# Mutating a nanobody against a YCII-related protein

The target is a YCII-related domain-containing protein from Tumebacillus, possibly a single domain of it.

Target sequence: MSQQSAYLYLLSPSRPDLAETSTPEEQSIIGEHFAYLQQLLAEDKLVLAGRTMDFDPIGLCIFYADSPEQAQEIANNDPAVVKGVMTVTVRPYGIALLKGRD

Its site combines a helical region around Ala19, Glu20 and Gln27 with Arg51 on a strand and a loop bearing Met53 and Phe55. The binder is a nanobody, numbered sequentially rather than by an antibody scheme.

Starting binder: EVQLVESGGGLVQTGDSLRLSCAASGSGFSIDEMAWFRQAPGKQRELVARVNALGITEYADFAKVRFTISRDTAKQTVYLQMSSLRPEDTAVYYCAVKQNGVYYWGQGTQVTVSS

The two are predicted to dock like this:
Amino acid sequence: MSQQSAYLYLLSPSRPDLAETSTPEEQSIIGEHFAYLQQLLAEDKLVLAGRTMDFDPIGLCIFYADSPEQAQEIANNDPAVVKGVMTVTVRPYGIALLKGRD
Amino acid sequence: EVQLVESGGGLVQTGDSLRLSCAASGSGFSIDEMAWFRQAPGKQRELVARVNALGITEYADFAKVRFTISRDTAKQTVYLQMSSLRPEDTAVYYCAVKQNGVYYWGQGTQVTVSS
């Protein structure tokens, strides 16, 4: 049984006016990003995904990976990152408490 | 796909009040934020006011005193109450909703304030 650690995955827009001036192509890429997260959820790798609810939101995901290198690879393979719509940072994350855990 | 229908624009006199409304429709989406922007001729589109899903509001400096944004979540409708209107408020006013980090825009409604 492999042991997996959790990682924090922080997303920000790659340009400051993305929300106001997004192109149809950028909107499509954001849709691909969501599908990528749904795939991670289906693979039992995604713990949660969301964003802060202020007016300068930060997208945040918590996910499992086998190594820091795999965690960085998972984040870098996000279509929004690959296609330059968003930037990402990845940090090791300790899950202390989680609702609904046995 | 989100669809936005603005109403309430028109020609008014300096000092008048006007209430804009915008109804959002579209199957199966949640709206994180609703907003009003405006664009005067020859100027860039600028934020007037916005309200998020938690009811927190933000206003541009020029709007803080004279304008009030509100949201009816049950109707997916956002309102802009404008009072003490001045000729400088003349612009096309756009409703906007934010979904997945990007704004989707209405067609705009003209507000003209005569002196």

Every structure and outcome here is computed, not measured. Each mutant is compared with the reference, the best design so far, which is initially the starting binder.

## Glu58 to Trp

The binder's Glu58, in CDR2, rests against the target's Phe55. Is tryptophan here likely to strengthen binding? No, it is predicted to weaken it. The mutant cannot be placed reliably on the target, perhaps because the large ring lacks room.

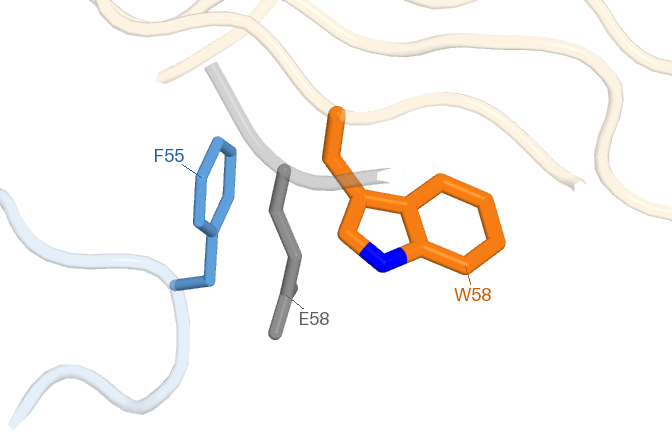
Glu58 to Trp beside Phe55, with the old side chain gray, the new one orange and the target's residues blue. Dashes in these pictures mark polar contacts in a single prediction; the discussion ignores those that don't recur across predictions.

## Glu58 to Asn

Is asparagine in that same spot, against the target's Phe55, expected to increase affinity? No change is expected. Asn58 keeps the contact, suggesting that a modest polar side chain suffices and the charge is dispensable.

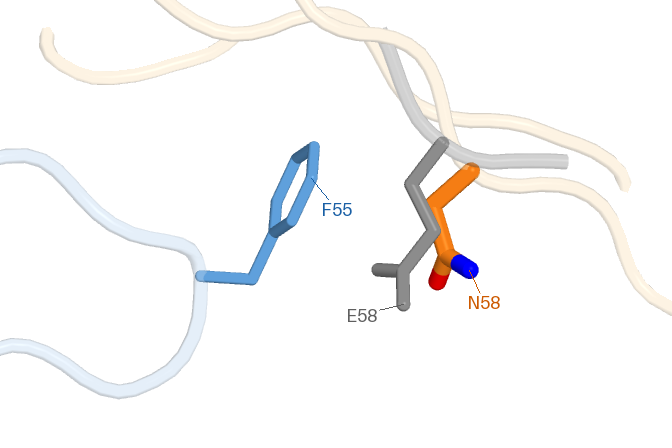
Glu58 to Asn beside the target's Phe55.

## Asp32 to Gly

Asp32, in the binder's CDR1, forms a salt bridge with the target's Arg51. Would glycine make the binder better? Probably not; it looks unchanged. Gly32 only grazes the target's Met53, and the binder's Asn52 loses its hydrogen bond to that residue's backbone. New hydrogen bonds may compensate, from the binder's Ser30 backbone to Arg51 and from its Lys98 to the target's Phe55 backbone.

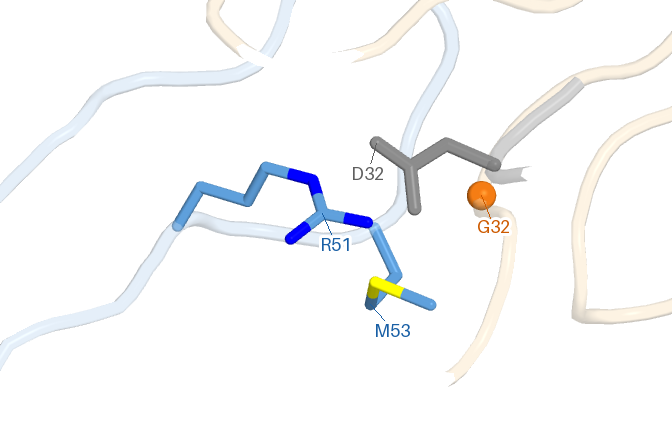
Asp32 to Gly near the target's Arg51 and Met53.

## Val102 to Phe

Val102, in the binder's CDR3, touches the target's Ala19 and Ser22. How does predicted binding shift, if at all, with phenylalanine? It shifts sharply upward, and this mutant becomes the reference.

The ring reaches the target's Leu18, Ser22, Glu26, Gln27, Ile30 and Val85, while the binder's Lys98 gains a hydrogen bond to the target's Phe55 backbone. Phenylalanine probably buries greasy surface that valine is too short to cover.

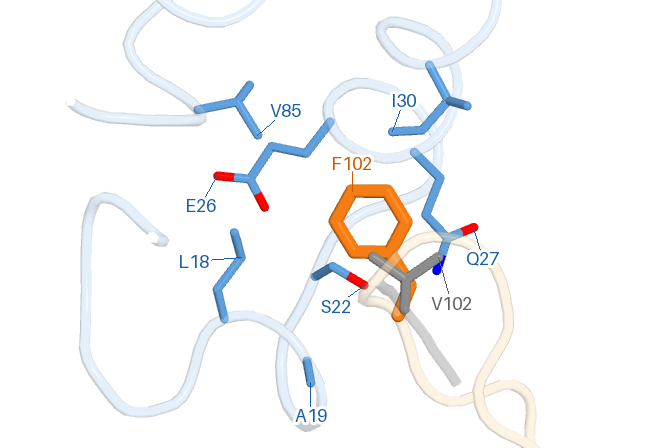
Val102 to Phe among the target's Leu18, Ala19, Ser22, Glu26, Gln27, Ile30 and Val85.

## Asn52 to Phe

The binder's Asn52, in CDR2, hydrogen-bonds to the target's Met53 backbone and leans on Phe55. Is a phenylalanine mutant better, worse or a tie? Much worse, by prediction. No dependable bound arrangement emerges; a bulky nonpolar ring may fit poorly so near the target's backbone.

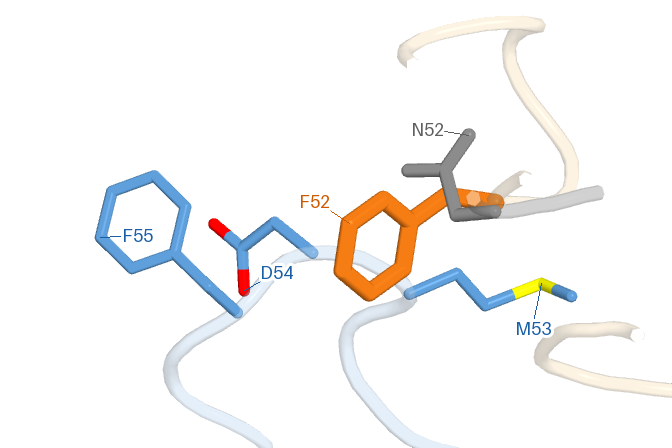
Asn52 to Phe beside the target's Met53, Asp54 and Phe55.

## Thr57 to Lys

Thr57, in the binder's CDR2, only brushes the target's Phe55. Is lysine likely to strengthen binding? No, the prediction is neutral. Lys57 stays just as peripheral, so its charge probably has little to act on.

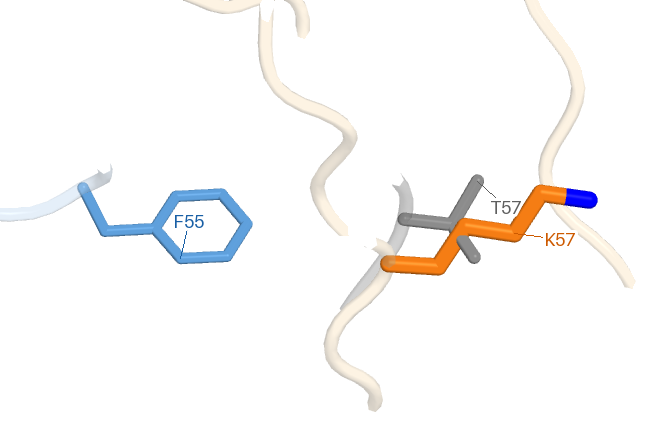
Thr57 to Lys near the target's Phe55.

## Arg50 to Val

The binder's Arg50, also in CDR2, lies against the target's Phe55. Is valine expected to increase affinity? No, a large decrease is expected, and the mutant's placement is uncertain. Arginine's long chain and flat, charged tip suit an aromatic neighbour in a way valine probably cannot match.

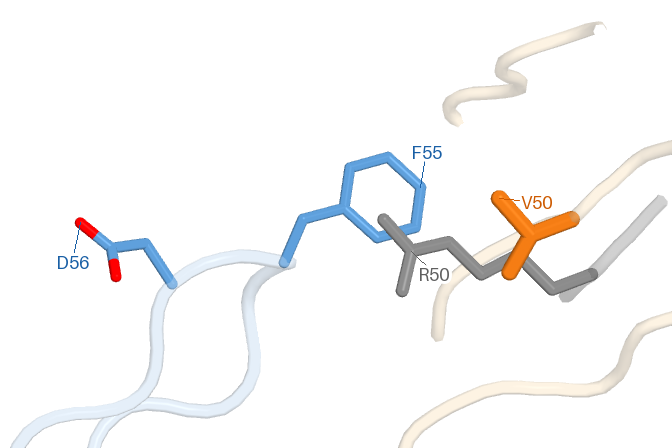
Arg50 to Val near the target's Phe55 and Asp56.

## Asn52 to Ile

Would isoleucine in place of Asn52, which meets the target's Met53 backbone and Phe55, make a better binder? Probably not; it looks worse. Ile52 touches the target's Asp54 and Phe55 but cannot make the hydrogen bond, and the binder's Trp105 loses the target's Glu20. Together with the phenylalanine result, this suggests a preference for something small and polar.

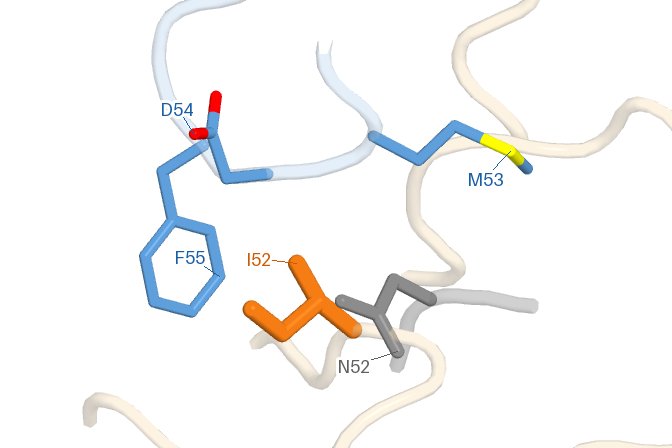
Asn52 to Ile beside the target's Met53, Asp54 and Phe55.

## Ala53 to Leu

Ala53, in the binder's CDR2, hardly reaches the target's Met53. Which way does predicted binding move with leucine? It stays about level. Leu53 does settle against Met53, but the binder's Phe102 loses the target's Glu26, and the changes may cancel.

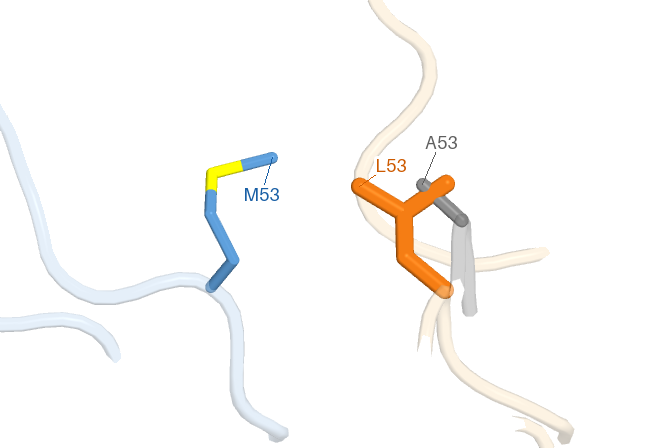
The binder's Ala53 to Leu beside the target's Met53.

## Phe102 to Asn

The binder's Phe102 sits among the target's Leu18, Ile30, Val85 and their polar neighbours. Does asparagine come out better, worse or tied? Far worse in the prediction, with no trustworthy complex. A short amide presumably cannot supply the nonpolar cover that the ring provides.

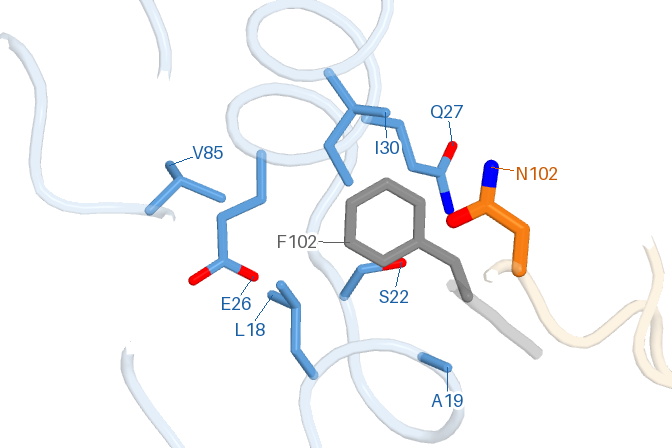
Phe102 to Asn among the target's Leu18, Ala19, Ser22, Glu26, Gln27, Ile30 and Val85.

## Gly101 to Phe

Gly101, in the binder's CDR3, makes only glancing contact with the target's Ala19. Is phenylalanine likely to strengthen binding? Yes, a gain is predicted, and this mutant, which keeps Phe102, becomes the reference.

Phe101 nestles against the target's Arg51, Pro57, Ile58 and Met86, probably filling a largely nonpolar space that glycine leaves empty. The binder's Lys98 also gains contact with Pro57, and its Asn100 hydrogen-bonds to Arg51.

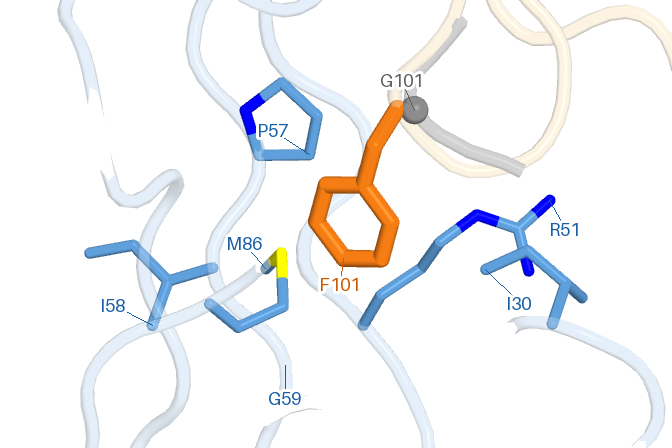
Gly101 to Phe among the target's Ile30, Arg51, Pro57, Ile58, Gly59 and Met86.

## Val51 to Pro

The binder's Val51, in CDR2, scarcely touches the target's Phe55. Is proline expected to raise affinity? No, a decrease is expected. Pro51 is equally remote, but CDR1 contacts rearrange: the binder's Glu33 leaves Phe55 and takes over Asp32's salt bridge with the target's Arg51. Proline may distort the backbone supporting these loops.

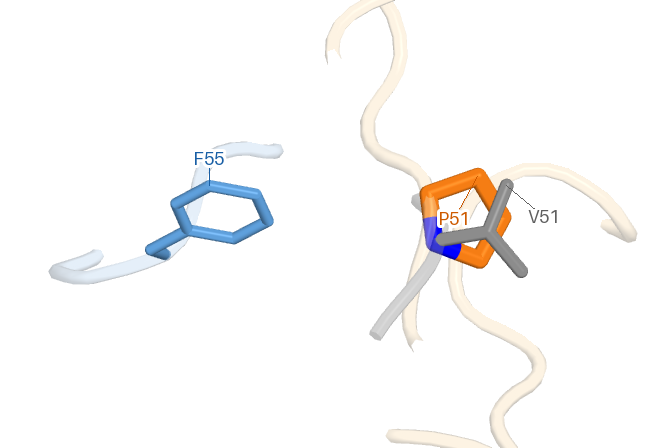
Val51 to Pro near the target's Phe55.

## Arg50 to Val, alongside Phe101

In this reference, the binder's Arg50 still lies on the target's Phe55. Would valine now improve the binder? Probably not; it looks far worse again. Val50 touches Phe55, but the binder's Lys98 loses the target's Phe55 backbone and Pro57 and meets Ala19 instead. Arginine may help hold that loop in position, which mere contact does not achieve.

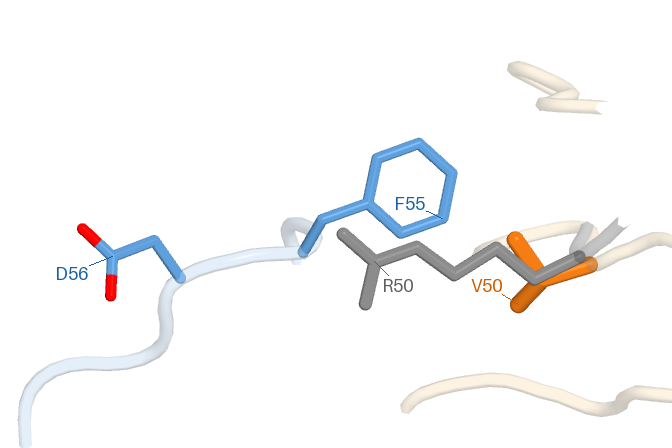
Arg50 to Val near the target's Phe55 and Asp56.

## Asp32 to Ser

The binder's Asp32 now touches the target's Met53 as well as pairing with Arg51. How does predicted binding respond to serine? It hardly shifts. Ser32 keeps Met53, while both the salt bridge and the binder's Asn100 hydrogen bond to Arg51 disappear. As with glycine, the bridge seems expendable, perhaps because water competes for such charges.

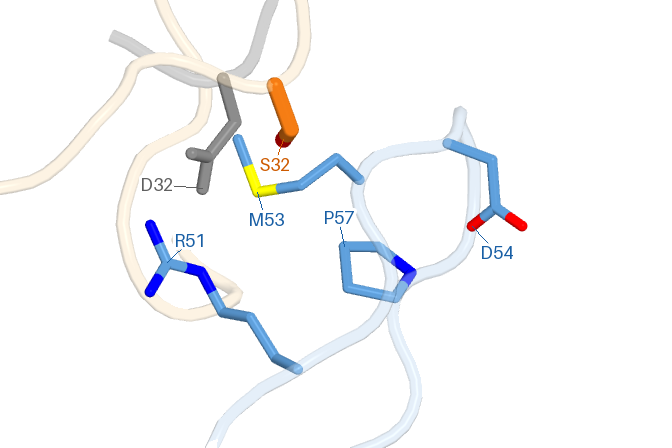
Asp32 to Ser near the target's Arg51, Met53, Asp54 and Pro57.

## Asn100 to Ser

Asn100, in the binder's CDR3, touches the target's Ile30 and hydrogen-bonds to Arg51. Is the serine mutant better, worse or a tie? A predicted tie. Ser100 rests on Arg51 without the hydrogen bond or the Ile30 contact, so both appear to contribute little.

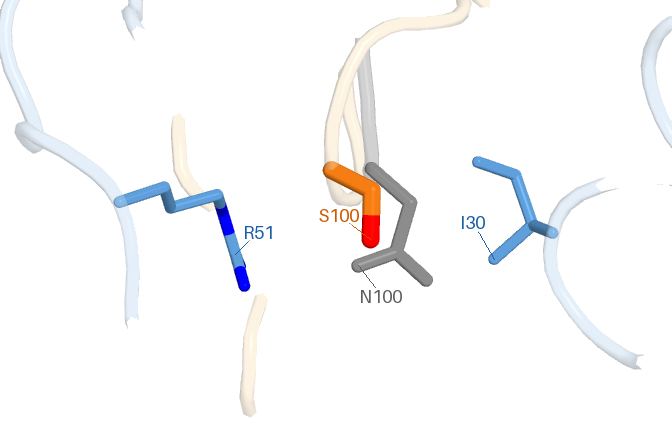
Asn100 to Ser near the target's Ile30 and Arg51.

## Glu33 to Lys

Glu33, in the binder's CDR1, sits against the target's Phe55. Is lysine likely to strengthen binding? No, it is predicted to weaken it greatly. Lys33 keeps the contact and even hydrogen-bonds to the Phe55 backbone, though the binder's Asn100 loses the target's Ile30. These contacts do not explain so large a drop; repulsion from the binder's Arg50 and Lys98 is one possibility.

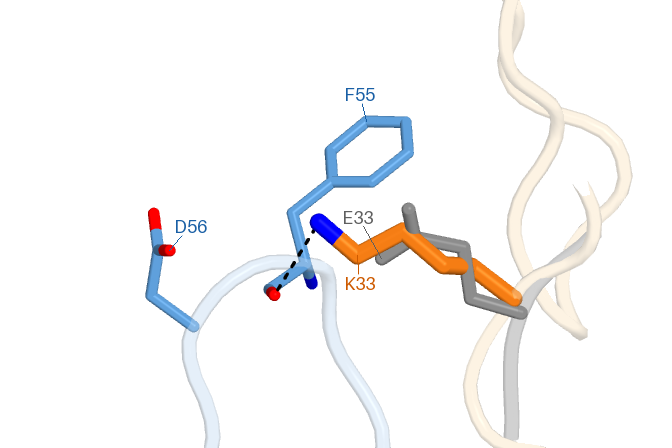
Glu33 to Lys near the target's Phe55 and Asp56.

## Ile56 to Ala

The binder's Ile56, in CDR2, is on the fringe of the target's Phe55. Is alanine expected to increase affinity? No change is expected. Ala56 makes closer contact with Phe55, but isoleucine's bulk apparently adds little here.

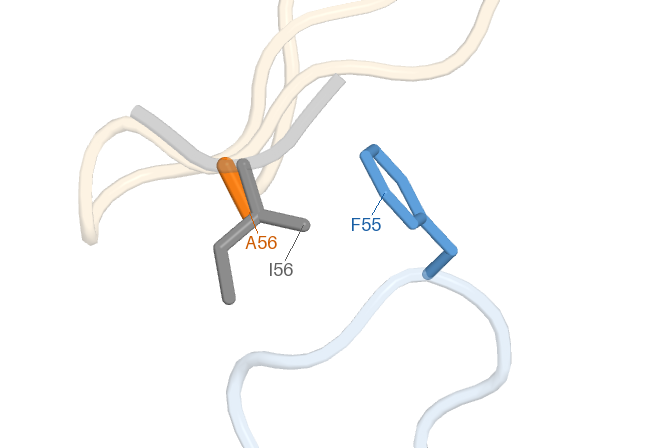
Ile56 to Ala near the target's Phe55.

## What this target wants from a binder

The best design carries Val102 to Phe and Gly101 to Phe. It is predicted to bind far better than the starting binder, with moderate confidence in its modelled interface.

Final binder: EVQLVESGGGLVQTGDSLRLSCAASGSGFSIDEMAWFRQAPGKQRELVARVNALGITEYADFAKVRFTISRDTAKQTVYLQMSSLRPEDTAVYYCAVKQNFFYYWGQGTQVTVSS

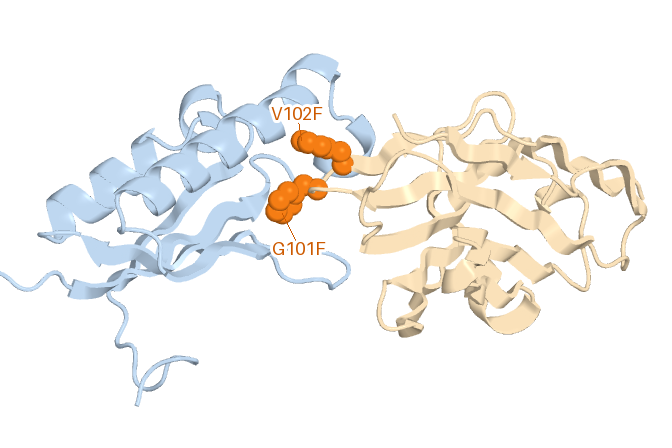
The final complex, with the target pale blue, the binder pale orange and the side chains that differ from the start as orange spheres.

The predictions favor large nonpolar rings at two neighbouring CDR3 positions. Phe102 covers the target's Leu18, Ile30 and Val85, while Phe101 meets its Arg51, Pro57, Ile58 and Met86. The binder's Tyr103, Tyr104, Trp105 and Phe37 also contact the target's helical region, although no mutation tests them.

Around the target's Phe55, the predictions favor keeping the binder's long, basic Arg50, acidic Glu33 and small, polar Asn52, with a modest polar residue at 58. Binder positions 32, 53, 56, 57 and 100 accept the substitutions tried without clear gain or loss.

The changes to avoid, by these predictions, are bulky nonpolar groups at binder positions 52 and 58, valine at 50, lysine at 33, proline at 51 and a small polar residue at 102. Covering the target's nonpolar patches appears to matter more than keeping any one hydrogen bond or salt bridge to its Arg51.